Q: An aromatic phenylalanine sits in a helix at the site this nanobody faces, on a Y4mF family transcriptional regulator from Alteromonadales.

The target sequence is: MLLEAKDTKTIGRIAKIVRQQQELDQTTAGAFAGCGINFVSQFENGKPTVQLEKALNVLNALGIRVYLDIPDSVSSNKLTELTGQSNHE

The starting nanobody is: EVQLVESGGGLVQAGESLRLSCAASGSIAGALHLGWYRQPPGKQREGVAAINFRGQKVYAESVKGRFAISKANAKNTVYLQMNSLRPEDTAVYYCKVVLGGRAYWGQGTQVTVSS

Computed backbone of the complex, before any changes:
């Protein structure tokens, strides 16, 4: 399921819901993401100044994939070379 | 749905070893993470060890260096090797598997460590 996440509060709330469905504590989620329990708690509560890499690591550890909806006018071949993803138009 | 069955528990003397197995009724290759939990007599259930889809492992401080988690995807089985057992390791041990965003639990196996 894809959800539009316009701010840190929405992203943090989604992460908390998903973690709780897995019955996973914040300490273990943090360990899988390479960060401490305090970071996971702050991120889930929507703290606006969290480190982006750590936030992405937490989302990935929870099985949440992050996609960017990029304007159609941007060259897909250059983006595909950067990320290694195939262009499927 | 996935059903989990733990085995390998029993009564042992302090300092001995046990190996717990958790057999899944279906494939665990797609599991996001798997873990072992225990409930000591009169206490809340607590995490013991976990392993994620990347093979990263996490242990409770009380078991580090003594316990080792592993999995065999081809056998749909999760293991817990428990060495240097102590009386305080006495508990019912449960396995958990997270598949499809949901947690599935086994029924538990009793481990009793006598001094």

What surrounds that residue?

A: It is the target's F32, and the site also includes helical Q22, N60 and L62 and loop residues E23, L24 and G63. Numbering runs sequentially along each chain, without an antibody scheme. All structures here are computed, and each substitution's effect is inferred from those predictions rather than measured.

Q: The binder's N52, in CDR2, rests against the target's F32. What does N52L do?

A: Predicted binding is about unchanged, so the parent sequence stays. The nanobody docks differently, with leucine against the target's L62 and G63.

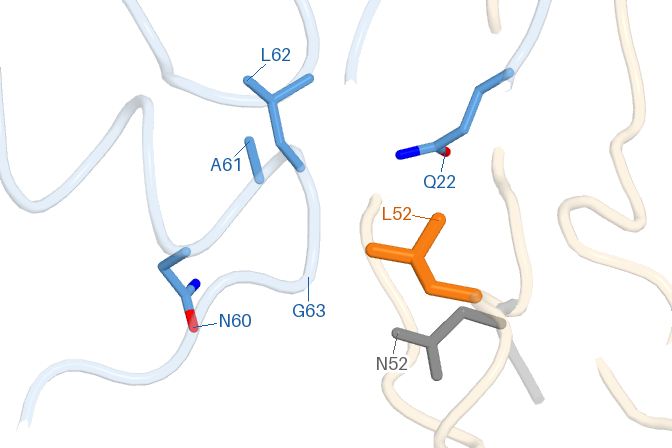
N52L near target Q22 and N60 to G63, the old binder laid onto the new pose, with the old side chain gray, the new orange and target residues blue. Dashes in these pictures mark polar contacts in a single prediction; some don't hold up in repeat predictions, and the text doesn't count them.

Q: H33, in CDR1, hydrogen-bonds to the target's Q22 and lies against L24 and F32. How does H33Y fare?

A: It is predicted to weaken binding. Tyrosine keeps those neighbors, leans on Q22 and bonds to its backbone. The larger ring may fit these surroundings awkwardly.

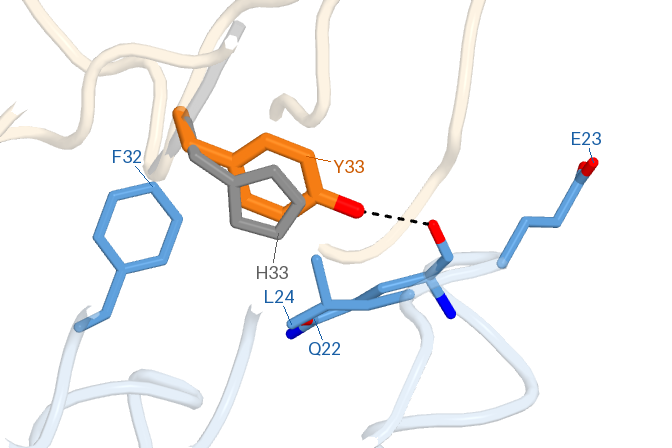
H33Y with target Q22, E23, L24 and F32.

Q: What about L32R, H33G, N52Q and K96V together? Besides H33 and N52, that replaces L32, which touches target L62 and G63, and K96, which bonds to the backbone of Q22 and E23.

A: That is a large predicted loss, with no reliable docking arrangement. The blame cannot be divided among them from this variant.

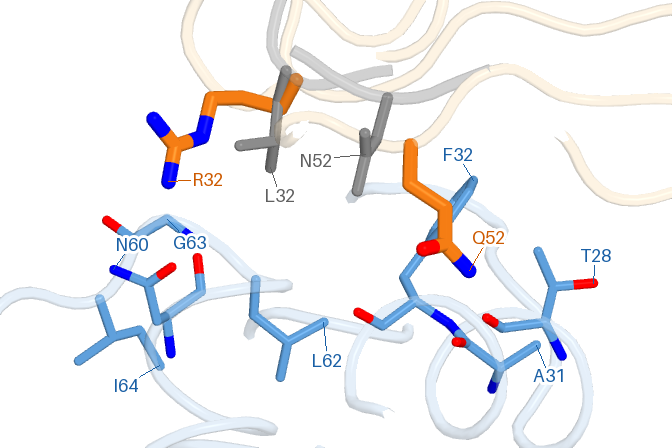
L32R and N52Q, laid onto the earlier pose, near target F32, L62 and G63.

Q: R54, in CDR2, hydrogen-bonds to the target's N60. What happens with R54Q?

A: The model sees little difference. Glutamine only grazes N60, suggesting that the arginine's bond contributes little.

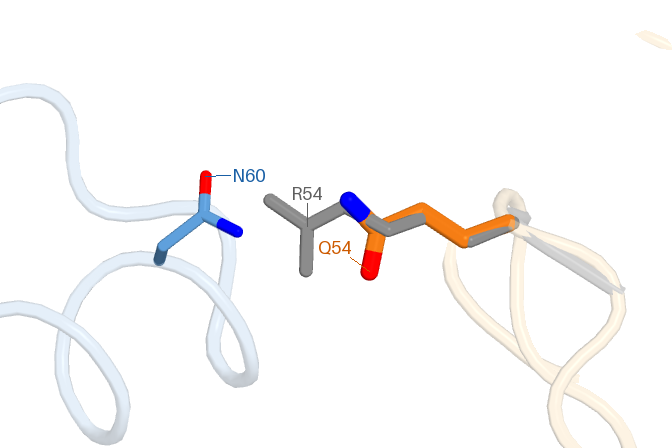
R54Q with target N60.

Q: Another variant combines N52R, F53Y, G101T and A103G. The binder's N52 meets target F32, F53 brushes N60, G101 brushes Q21 and Q22, and A103 touches E23.

A: It is far less likely to bind, by the model. No dependable pose emerges, so contacts cannot explain why.

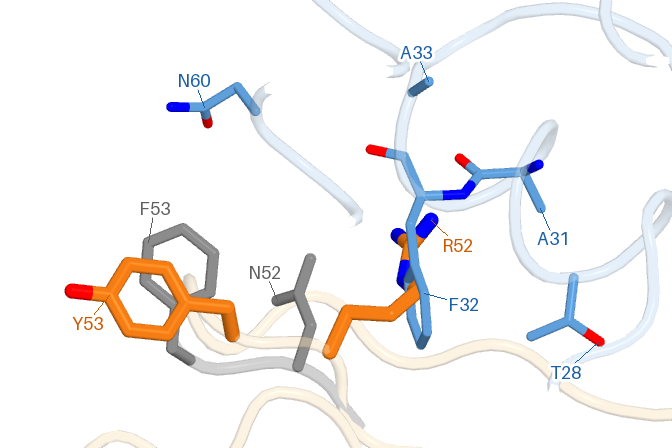
N52R and F53Y, laid onto the earlier pose, near target T28, F32 and N60.

Q: And F53Y alone, where phenylalanine hardly reaches the target's N60?

A: Predicted binding holds level. The added hydroxyl hydrogen-bonds to N60, but an exposed bond may do little more than replace one to water.

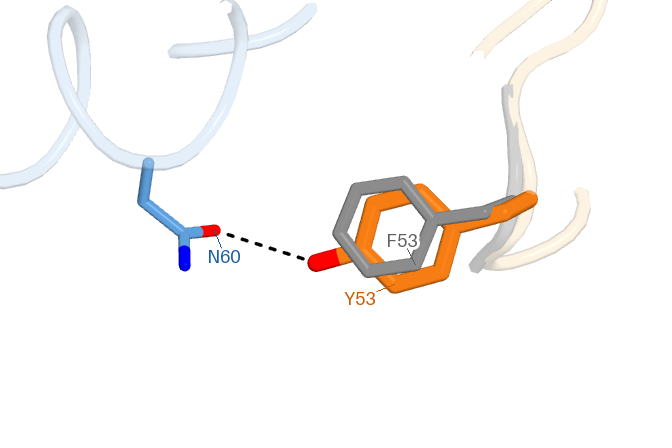
F53Y with target N60.

Q: Take L32G, F53D, K96N and G101Q. The old residues meet, respectively, the target's L62 and G63, the edge of N60, the Q22 and E23 backbone, and the fringes of Q21 and Q22.

A: This is a much poorer predicted binder, without a convincing pose. Losing leucine's nonpolar surface or lysine's reach could matter, though neither is isolated.

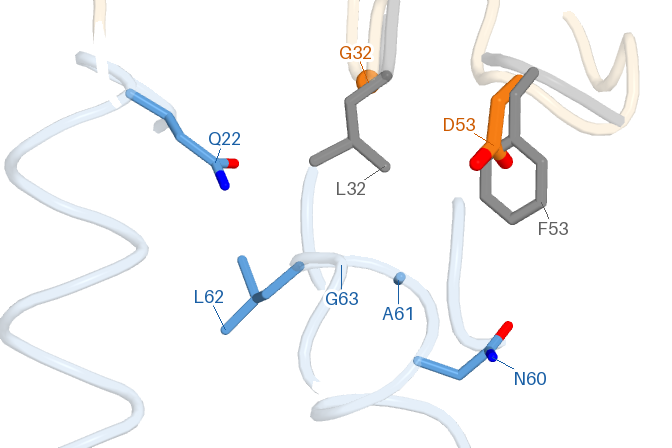
L32G and F53D, laid onto the earlier pose, near target Q22, N60, L62 and G63.

Q: What does L32Y do to the leucine's spot against target L62 and G63?

A: It brings a predicted loss. The pose shifts and tyrosine lies against Q21 instead, perhaps because the original spot suits a smaller, nonpolar side chain.

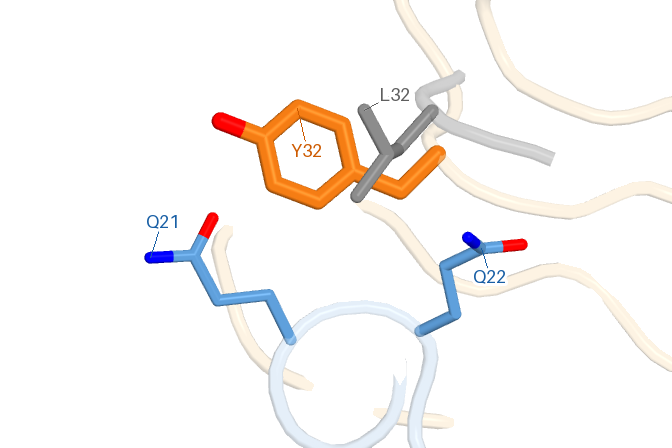
L32Y with target Q21 and Q22, the old binder laid onto the new pose.

Q: H33S puts a small residue where histidine meets target Q22, L24 and F32. What follows?

A: There is no appreciable predicted change. Serine scarcely touches Q22, but the nanobody adopts another pose, so this says little about histidine's value in the original one.

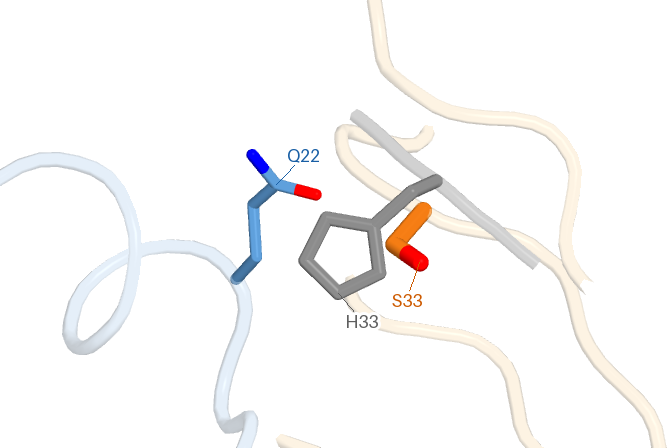
H33S with target Q22, the old binder laid onto the new pose.

Q: In CDR3, A103 touches the target's E23. How about A103L?

A: It gives a predicted gain and becomes the parent sequence. Leucine still rests on E23, and its longer side chain plausibly covers more of the glutamate's nonpolar stem.

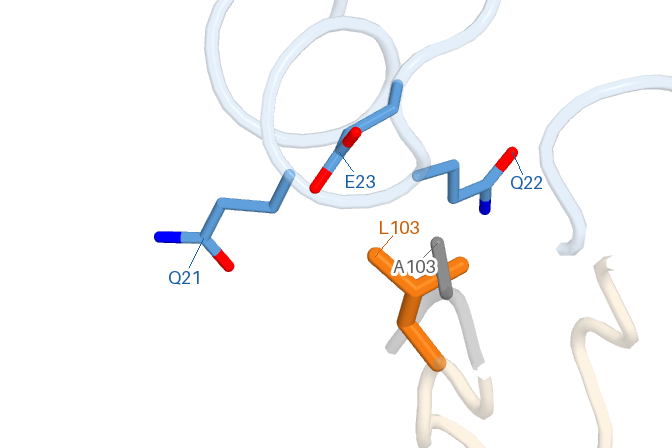
A103L with target Q21, Q22 and E23.

Q: With L103 in place, what does H33Y do? Histidine still bonds to target Q22 and touches L24 and F32.

A: The variant is less likely to bind than the new parent sequence, by the model. Tyrosine keeps those partners and presses against Q22 too, so the contacts offer no clear explanation.

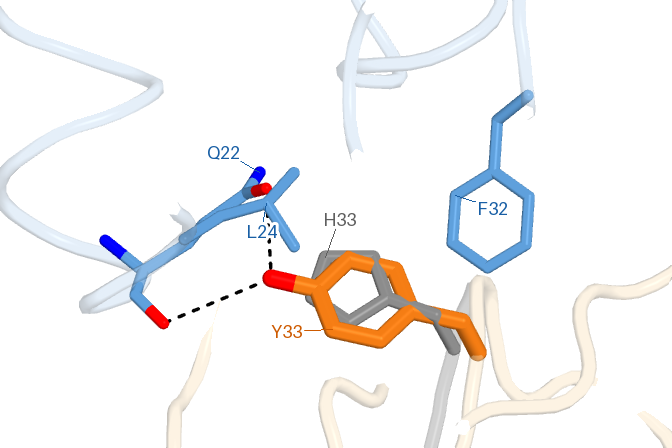
H33Y with target Q22, L24 and F32.

Q: And L32R by itself, replacing the leucine beside target L62 and G63?

A: It is predicted to weaken binding sharply, and no trustworthy pose remains. A long, charged side chain probably suits this nonpolar patch badly. It could alone account for the earlier loss in the combination containing it.

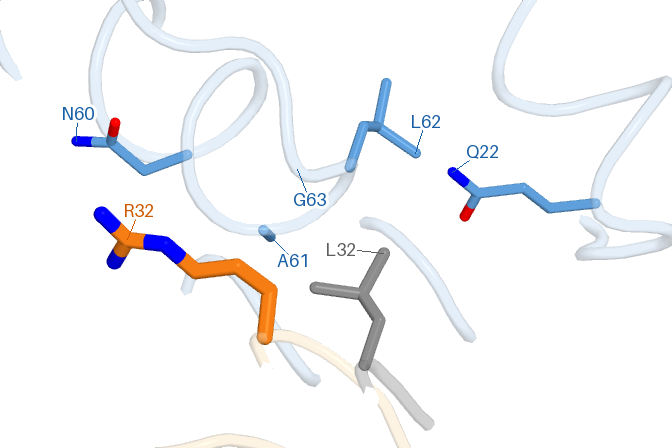
L32R with target Q22 and N60 to G63.

Q: Consider L32P, N52T, F53M and V58I. L32 meets target L62 and G63, N52 meets F32, F53 skims N60, and V58 lies across T28, A31 and F32.

A: The predicted loss is large, and the model cannot place the nanobody with confidence. Proline might distort CDR1, but the other substitutions could contribute.

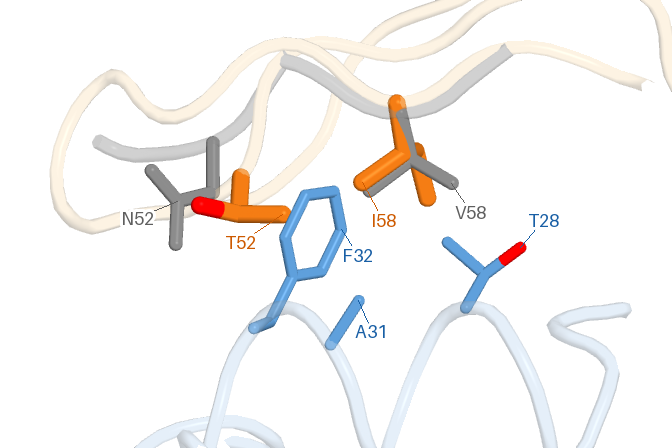
V58I and N52T, laid onto the earlier pose, with target T28, A31 and F32.

Q: What of L32E, H33I, V58W and K96Y? These replace the binder's contacts with L62 and G63, with Q22, L24 and F32, with T28, A31 and F32, and with the Q22 and E23 backbone.

A: The result is a far poorer predicted binder with no settled pose. Charge at position 32, crowding at 58 and lost hydrogen bonds are all possible causes.

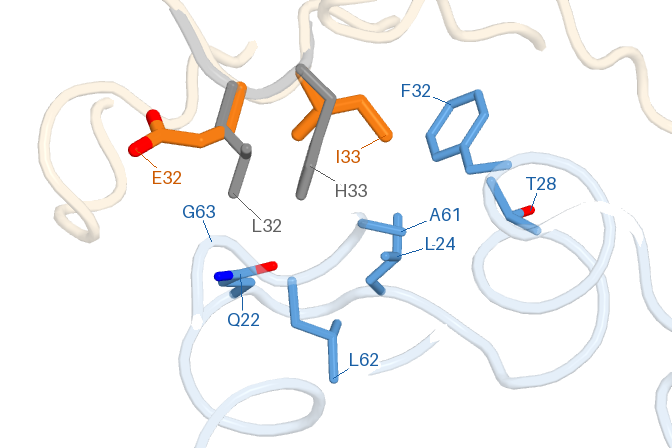
H33I and L32E, laid onto the earlier pose, near target Q22, L24, F32 and L62.

Q: Now H33Y comes with A50N, I51V and Q56V. H33 meets target Q22, L24 and F32, A50 touches F32, I51 grazes F32, and Q56 grazes A31 and F32.

A: Together they are predicted to strengthen binding, and all are carried into the parent sequence. Y33 bonds to Q22 and lies against it, L24 and F32. N50 reaches T28 as well as F32, V56 settles against F32, and V51 stays marginal. The binder's framework R45 also gains a salt bridge to E23.

Fuller enclosure of the F32 ring may explain this, though no substitution can be credited individually. Since H33Y alone gives a predicted loss, its effect seems to depend on its neighbors.

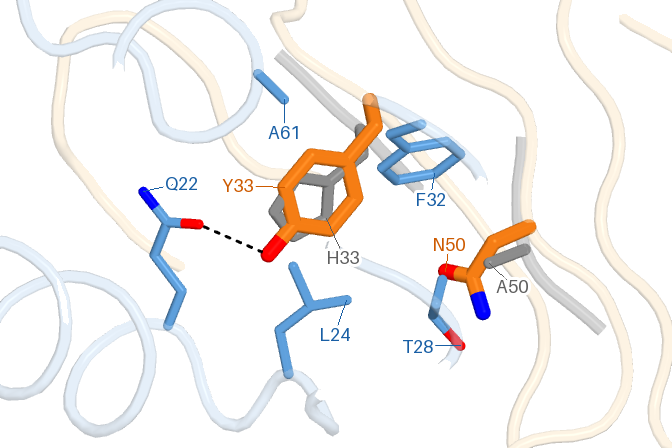
H33Y and A50N with target Q22, L24, T28, F32 and A61.

Q: F53 still only brushes the target's N60. What does F53L do?

A: Predicted binding barely moves, and the parent sequence is kept. Leucine makes no lasting target contact, consistent with a peripheral position.

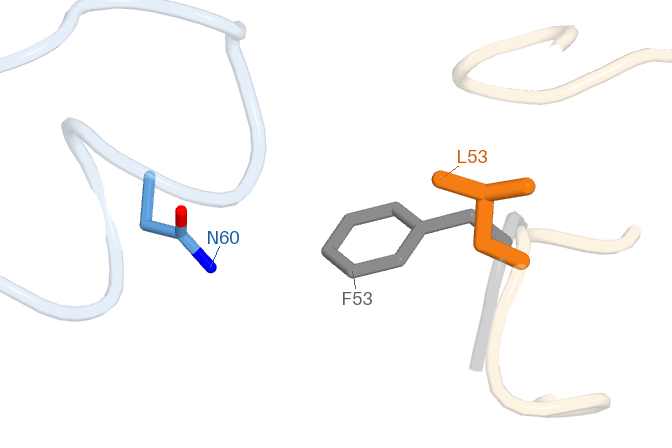
F53L with target N60.

Q: The binder's L34, in CDR1, has no persistent target contact. What about L34V?

A: This variant is more likely to bind, by the model, and becomes the parent sequence. Valine makes no persistent contact either, so contacts do not explain the gain. It might subtly reposition the neighboring L32 and Y33.

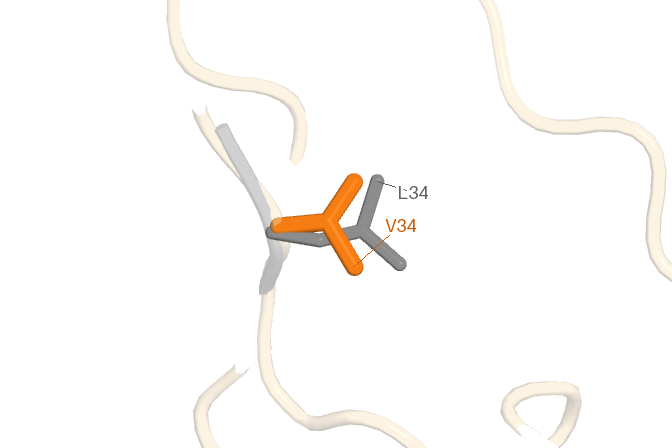
L34V, with no target residue close enough to be drawn.

Q: Which design is best overall?

A: That last variant, a far better predicted binder than the start, with a confidently modelled interface. It carries H33Y, L34V, A50N, I51V, Q56V and A103L.

Its sequence is: EVQLVESGGGLVQAGESLRLSCAASGSIAGALYVGWYRQPPGKQREGVANVNFRGVKVYAESVKGRFAISKANAKNTVYLQMNSLRPEDTAVYYCKVVLGGRLYWGQGTQVTVSS

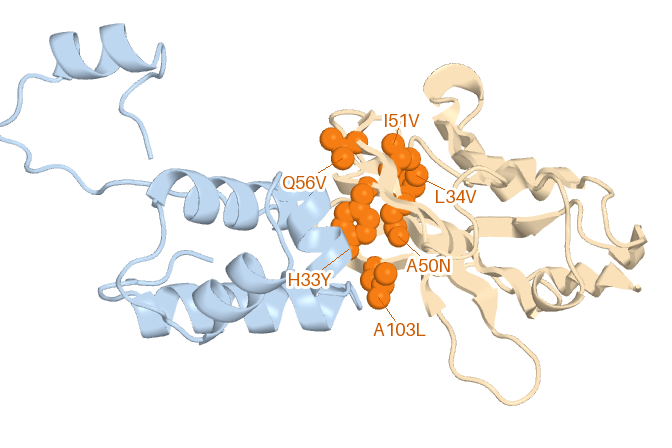
The final complex, target pale blue and binder pale orange, with side chains that differ from the start as orange spheres.

Q: What does this target want from a binder?

A: The predictions favor surrounding the target's F32, here with the binder's aromatic Y33, compact N50 and N52, and nonpolar V56 and V58. They also favor leucine at binder position 32, against target A61, L62 and G63.

At the target's Q22 and E23, the favored design mixes polar and nonpolar contacts. Y33 bonds to Q22, K96 bonds to the backbone of both, and R45 pairs with E23's charge, while V98, L103 and W105 supply packing. Valine is preferred over leucine at 34, away from the interface.

The predictions argue against arginine or tyrosine at binder position 32, and against tyrosine at 33 without its accompanying CDR2 substitutions. Every combination replacing L32 or K96 shows a large predicted loss, although K96 is never changed alone. Hydrogen bonds from positions 53 and 54 to the target's N60 appear to offer little.